Q: What chemical problem does this site pose?

A: The target, a peptidoglycan-binding domain-containing protein from Streptomyces, presents helices and loops where acidic side chains mingle with basic and nonpolar ones. A binder must bury surface there without stranding charged or polar groups. All structures and binding effects here are computational predictions, not measurements.

Q: The binder is a nanobody, and both chains are numbered sequentially.

Target: MSGPAAPAAAPSSASSTSASATGSTPQATSWRTSDTLRSGDSGPEVTELQQRLAEASLYTGPMDGTYSESVEDAVRAFQRDRHVRGDPRGAYGPNTRRALESETQEP

Starting binder: QVQLQESGGGLVQPGGSLRLSCAASGDISGAKNQGWYRQSPGKQRELVATIPKDGELAHVYSVKGRFTISRENAKNAWYLQMNSLKPEDTGVYYCHAFFGGGMGSWGQGTQVTVSS

Predicted structure:
Amino acid sequence: MSGPAAPAAAPSSASSTSASATGSTPQATSWRTSDTLRSGDSGPEVTELQQRLAEASLYTGPMDGTYSESVEDAVRAFQRDRHVRGDPRGAYGPNTRRALESETQEP
Amino acid sequence: QVQLQESGGGLVQPGGSLRLSCAASGDISGAKNQGWYRQSPGKQRELVATIPKDGELAHVYSVKGRFTISRENAKNAWYLQMNSLKPEDTGVYYCHAFFGGGMGSWGQGTQVTVSS
Repeated sequence: MSGPAAPAAAPSSASSTSASATGSTPQATSWRTSDTLRSGDSGPEVTELQQRLAEASLYTGPMDGTYSESVEDAVRAFQRDRHVRGDPRGAYGPNTRRALESETQEP
Repeated sequence: QVQLQESGGGLVQPGGSLRLSCAASGDISGAKNQGWYRQSPGKQRELVATIPKDGELAHVYSVKGRFTISRENAKNAWYLQMNSLKPEDTGVYYCHAFFGGGMGSWGQGTQVTVSS
């Protein structure tokens, strides 16, 4: 199993050397995951999203890497408050990512 | 830098109401969000309510519509109306303004205690 793990996220990660880590293998990140995060996704990209939403005072839940209903609600609020267009409501797509990253710091 | 000061906290019986006020000194016009957080004993600080620059409102689910945030731009102030207070609402309430770029301002906090 070690395949290309859905990483969901990004998470698992590979490299260990690797020995098995399948994680092994979150190695080629640029093409193994969707660039849109949504309810049910998990992983370090979701953790970063949670941290950025908390910095923007839109999220107060755990930084557990799980795209919960609370994360979805916070993303929807951000999209409305900043008039983000082009992504599904409640999903963290490329337009929403660009807007949120422009006003928050990397964790 | 903007300084924020809360007022209106205190001791109140269950079922009662309080109105918290946040007064800002300095230019708040660049704020993207203004809001209220609370920290109950032994728990992490949590978002209670926020109001964006365009006037939309987000509430934290745990208060179930008992609290309302409002803003008075002419006075550089915003408010948290807390109704039907319960002992679990006890905590320190902080006002906050977020300016983007990782910048924000916090008040010093005002204690709210709900007890008979």

What comes of lysine in place of the binder's Asn33, with alanine in place of Pro52?

A: The pair is predicted to be strongly deleterious, and no reliable pose emerges. Asn33, in CDR1, hydrogen-bonds to target Arg82 and the backbone of target Ala56, while Pro52, in CDR2, rests on target Asp81. Lysine might be repelled by the arginine, and alanine offers less surface, but their effects cannot be separated.

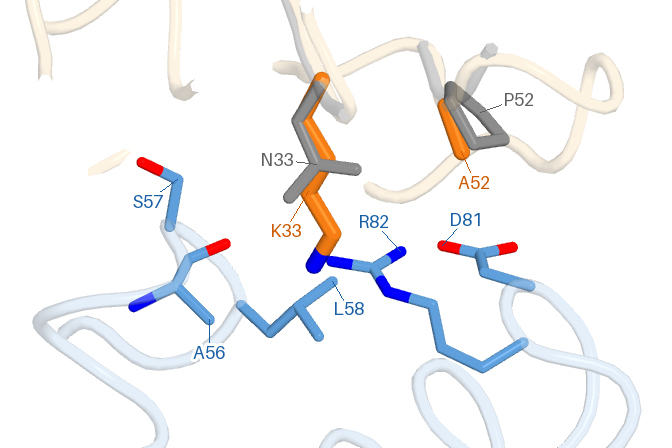
Lys33 and Ala52 overlaid on the earlier pose near target Ala56, Asp81 and Arg82, with old side chains gray, new ones orange and target residues blue. Throughout, dashed lines are the polar contacts of just the one model drawn; the text counts only contacts that most of the models share.

Q: And lysine in place of Gly101, in CDR3?

A: It far outperforms the start in silico and becomes the incumbent. Glycine's backbone hydrogen bonds to target Glu103 and Gln105 persist, while lysine adds packing on Glu103 and bonds to the backbones of target Glu101 and Thr104. A flexible cation plausibly suits this acidic helix end and its exposed carbonyls.

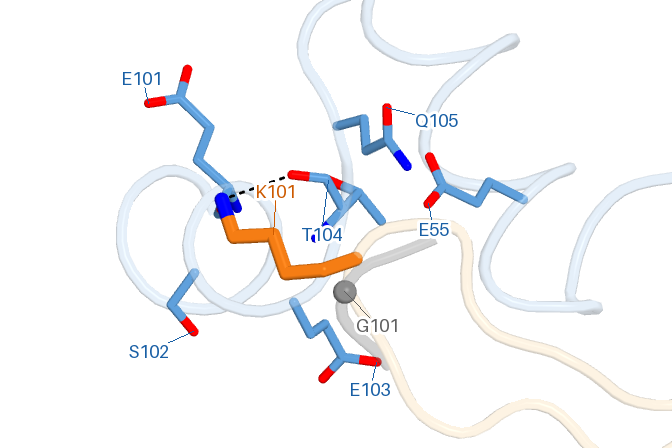
Lysine in place of Gly101, beside target Glu101, Glu103 and Thr104.

Q: What about phenylalanine in place of Lys32, with leucine in place of Pro52?

A: Together they underperform badly in silico. Phe32 lies against target Arg82 and Glu103, where lysine met only the glutamate. Leu52 extends proline's contact with target Asp81 to target Leu58 and Ala77. Removing a positive charge beside Glu103 may matter, as may losing binder His59's contacts, but neither substitution is isolated.

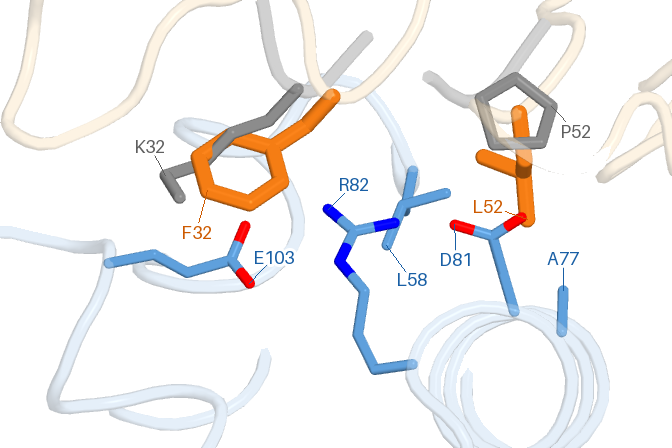
Phe32 and Leu52 with target Leu58, Ala77, Asp81, Arg82 and Glu103.

Q: How does leucine in place of Gly100 fare?

A: It is predicted to be deleterious. Leucine packs against target Glu103, which glycine only grazes, but neighboring Lys101 loses its bonds to the backbones of target Glu101 and Thr104. The added bulk may unsettle CDR3.

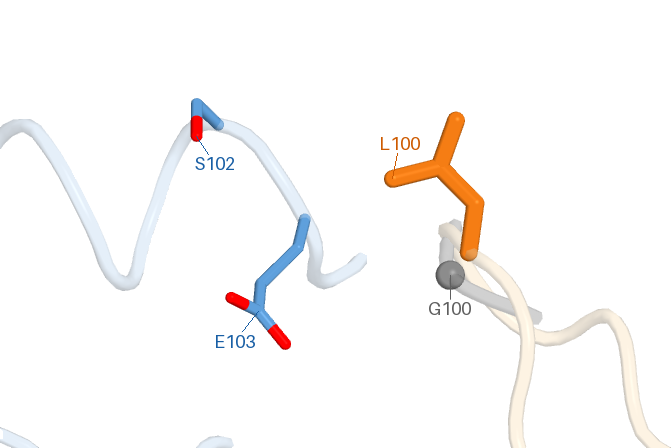
Leucine in place of Gly100, near target Ser102 and Glu103.

Q: Take threonine in place of Asn33, with leucine in place of Pro52.

A: This pair is predicted to be beneficial, and both are carried forward. Thr33 hydrogen-bonds to the backbone of target Ala56, whereas asparagine bonded to target Arg82. Leu52 again spans target Leu58, Ala77 and Asp81, and the backbones of binder Lys53 and Asp54 gain bonds to Asp81. A snugger CDR2 may outweigh the two bonds Lys101 loses, though the credit belongs to the pair.

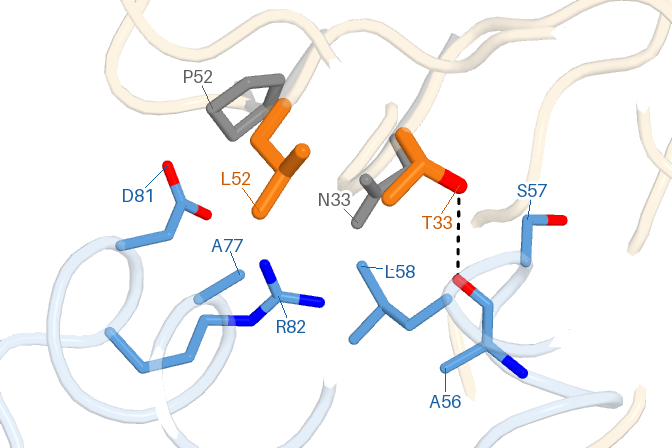
Thr33 and Leu52 with target Ala56, Leu58, Ala77 and Asp81.

Q: What does threonine in place of Gly100 do?

A: It underperforms the incumbent in silico. Glycine brushes target Glu103, and threonine merely brushes target Ser102 as well. Since leucine also does worse, the loop may need glycine's flexibility or small size.

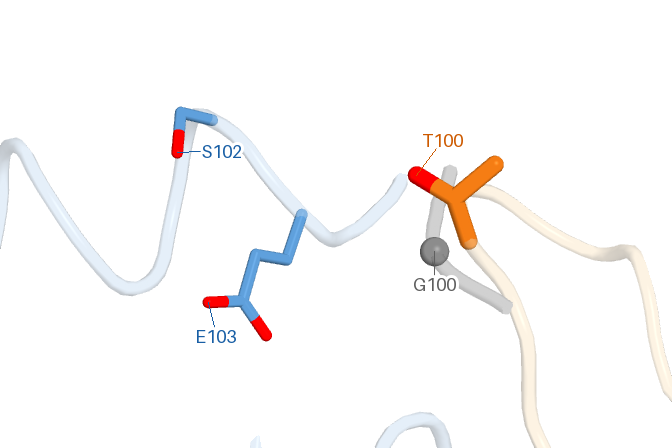
Threonine in place of Gly100, near target Ser102 and Glu103.

Q: And isoleucine in place of Thr33?

A: The substitution is predicted to be severely deleterious, leaving no dependable pose. Isoleucine shares threonine's branching but is larger and lacks its hydroxyl. The bond to target Ala56's backbone probably calls for a compact polar group.

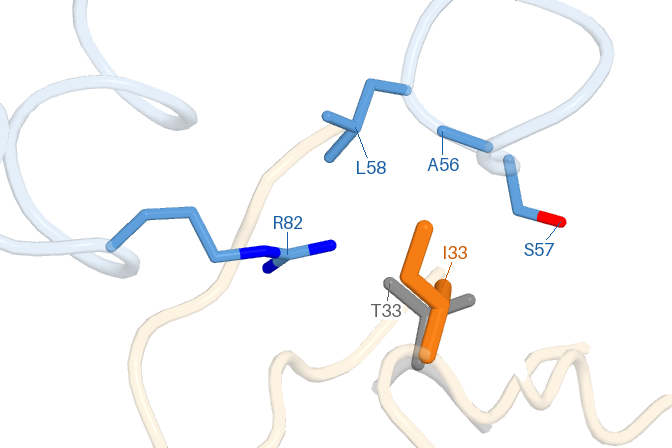
Isoleucine in place of Thr33, overlaid on the earlier pose near target Ala56 and Ser57.

Q: What happens with arginine in place of Phe98, in CDR3?

A: It underperforms by a wide margin in silico, without a credible pose. Phenylalanine lies against target Glu55, Ala56 and Glu103. Despite those acids, the spot seems to favor nonpolar packing over a charge that is costly to bury.

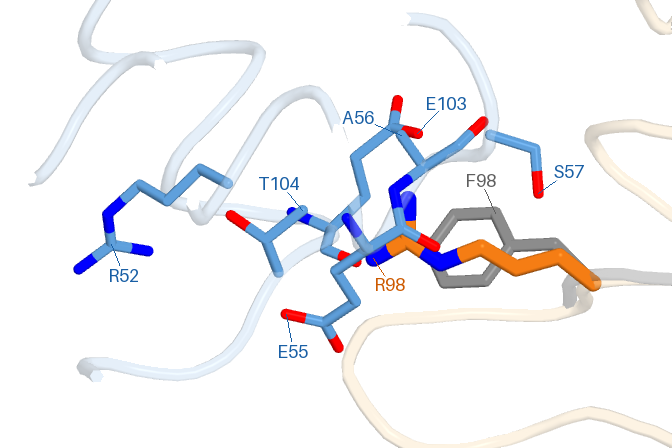
Arginine in place of Phe98, overlaid on the earlier pose near target Glu55, Ala56 and Glu103.

Q: How about tyrosine in place of Gly102?

A: That is predicted to be deleterious. Tyrosine reaches target Gln105 but forfeits glycine's backbone hydrogen bond to target Glu55, suggesting that the main chain's close approach matters more than added surface.

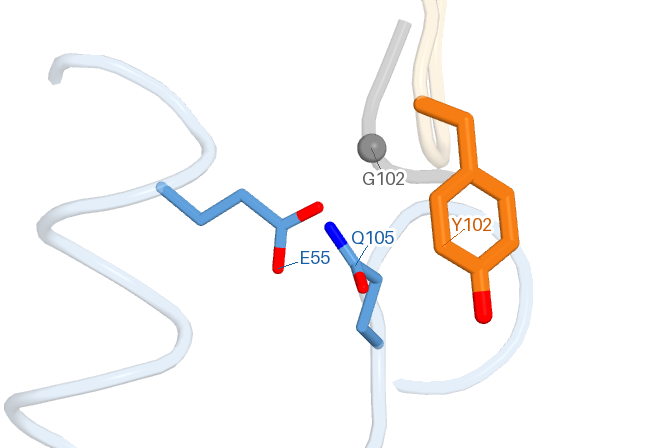
Tyrosine in place of Gly102, with target Glu55 and Gln105.

Q: Consider asparagine in place of Leu52.

A: It underperforms heavily in silico, and no trustworthy pose remains. An amide of similar size is presumably a poor replacement for leucine's hydrocarbon against target Leu58, Ala77 and Asp81.

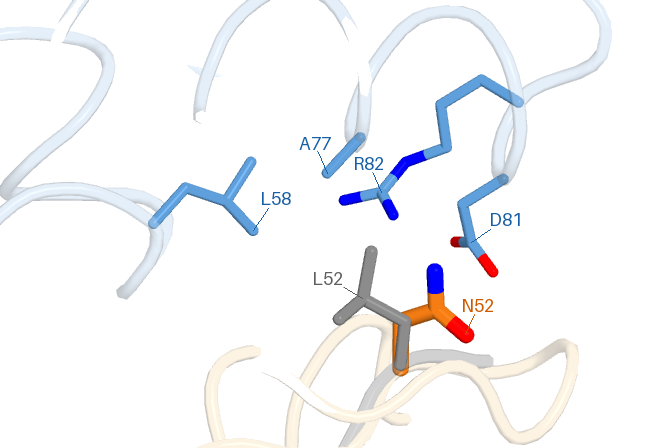
Asparagine in place of Leu52, overlaid on the earlier pose near target Leu58, Ala77 and Asp81.

Q: And asparagine in place of Lys32?

A: It is predicted to be neutral, so Lys32 stays. Packing against target Arg82 and Glu103 gives way to a hydrogen bond with Glu103. A positive charge thus seems dispensable here, at least when the replacement is polar.

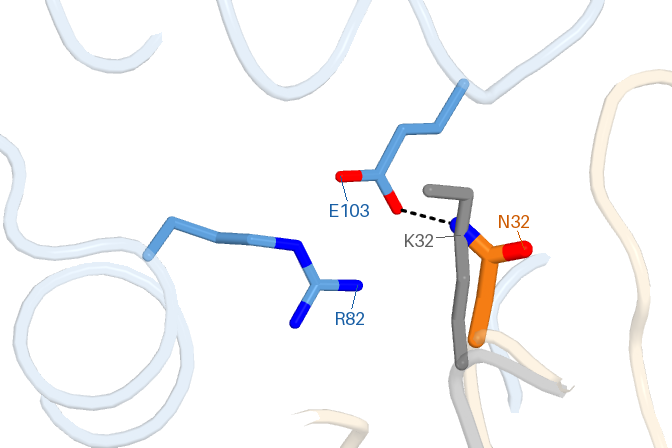
Asparagine in place of Lys32, beside target Arg82 and Glu103.

Q: What of isoleucine in place of Leu52?

A: It is predicted to be strongly deleterious. Isoleucine keeps the contact with target Asp81 but misses target Leu58 and Ala77, and binder Leu57 and His59 lose packing too. Hydrophobicity alone appears insufficient, perhaps because branching nearer the backbone spoils the fit.

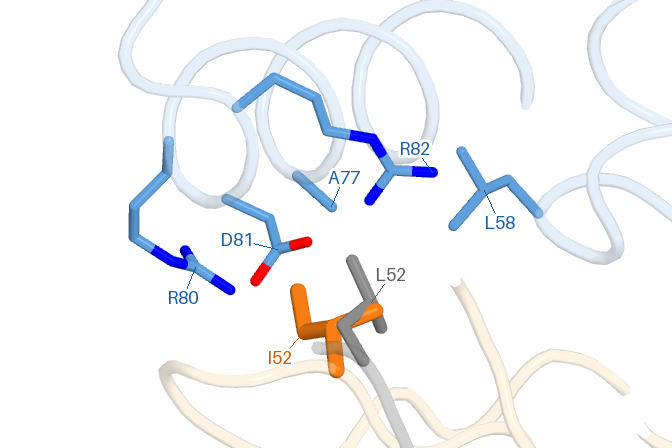
Isoleucine in place of Leu52, with target Leu58, Ala77 and Asp81.

Q: How does threonine in place of Leu57, in CDR2, compare?

A: It greatly underperforms the incumbent in silico. Leucine leans on target Arg80 and Asp81, whereas the shorter threonine holds no lasting contact. Binder His59 and Tyr61 also lose packing, so the disturbance may spread along the chain.

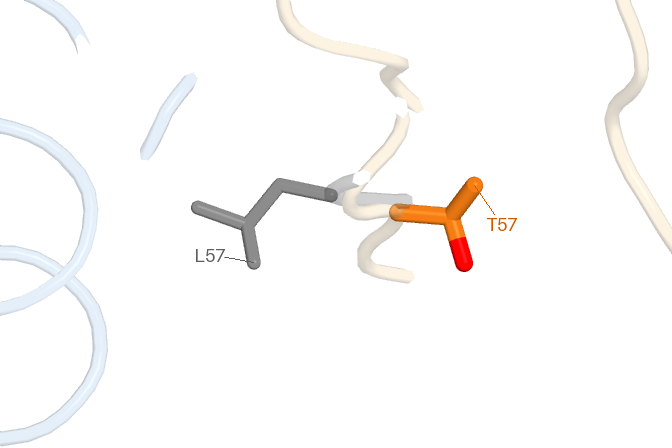
Threonine in place of Leu57, with the old binder overlaid on the new pose and no target residue near enough to draw.

Q: And glutamate in place of Leu52?

A: This is predicted to be highly deleterious, with no convincing pose. A carboxylate would face target Asp81 and the nonpolar target Leu58 and Ala77, probably combining repulsion with costly burial.

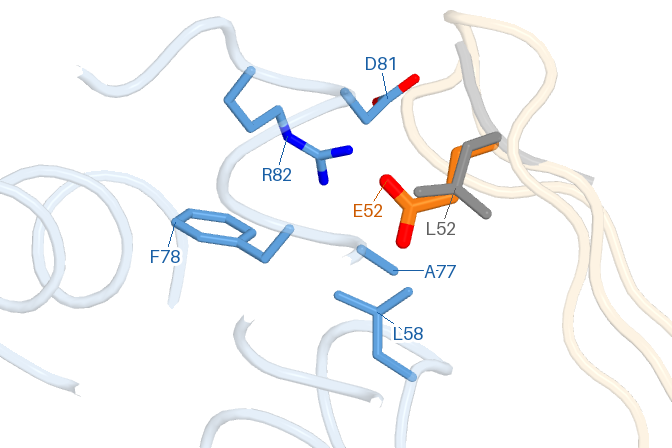
Glutamate in place of Leu52, overlaid on the earlier pose near target Leu58, Ala77 and Asp81.

Q: What does leucine in place of Ala58, in CDR2, bring?

A: It outperforms the incumbent in silico and replaces it. Alanine has no persistent contact, but leucine reaches the target's Leu58, Asp73 and Ala74, plausibly covering more nonpolar surface. Framework Tyr37 and Leu47 gain packing too. Binder Leu57 loses its contacts, so losing those may not fully explain threonine's result there.

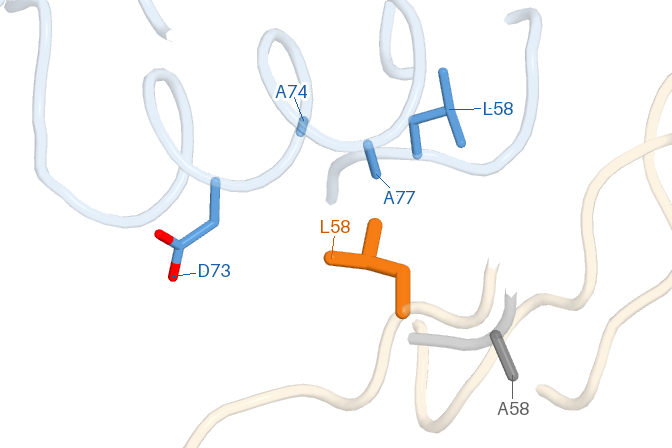
Leucine in place of Ala58, with the old binder overlaid on the new pose near target Leu58, Asp73 and Ala74.

Q: And glycine in place of the binder's Leu58?

A: It is predicted to be deleterious. The packing on target Leu58, Asp73 and Ala74 disappears, supporting the inference that this position needs a side chain with reach.

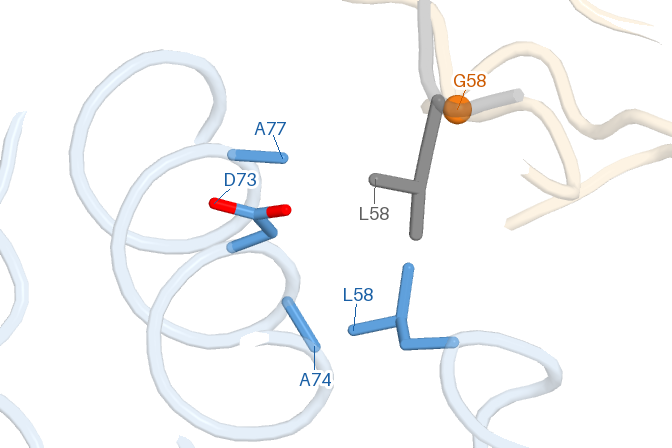
Glycine in place of binder Leu58, near target Leu58, Asp73 and Ala74.

Q: What about valine in place of Asp54, with methionine in place of Phe98?

A: The pair underperforms in silico. Valine keeps the backbone bond to target Asp81 and removes a like-charge pairing with it, but sacrifices the hydrogen bond to target His83. Methionine shifts from target Glu55 and Ala56 to Ala56 and Ser57, while binder Lys32, Thr33 and Tyr37 lose hydrogen bonds. Either substitution could be responsible.

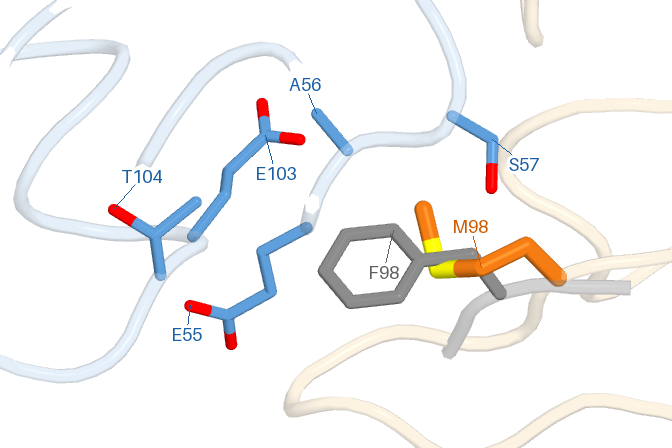
Methionine in place of Phe98, with target Glu55, Ala56 and Ser57.

Q: Which design is best overall?

A: The one carrying Thr33, Leu52, Leu58 and Lys101, which far outperforms the start in silico and has a confidently modelled interface.

Its sequence: QVQLQESGGGLVQPGGSLRLSCAASGDISGAKTQGWYRQSPGKQRELVATILKDGELLHVYSVKGRFTISRENAKNAWYLQMNSLKPEDTGVYYCHAFFGKGMGSWGQGTQVTVSS

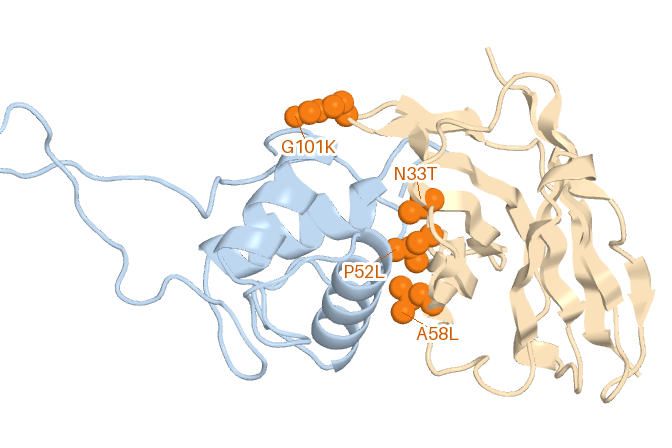
The final complex, target pale blue and binder pale orange, with side chains that differ from the start as orange spheres.

Q: What does this target want from a binder?

A: The predictions favor leucines at binder positions 52 and 58, both against target Leu58, and lysine at 101 by the acidic helix end. They favor a compact hydrogen-bonding side chain at 33 for target Ala56's backbone, and phenylalanine at 98 over target Glu55 and Ala56. Around these, binder Tyr37, Thr50 and His96 bond to target Ser57, Leu47 packs along the same loop, and the CDR2 backbone holds target Asp81.

Position 32 tolerates lysine or asparagine. The predictions argue against replacing Leu57 with threonine, adding bulk at Gly100 or Gly102, and putting isoleucine at 33, arginine at 98, or isoleucine, asparagine or glutamate at 52.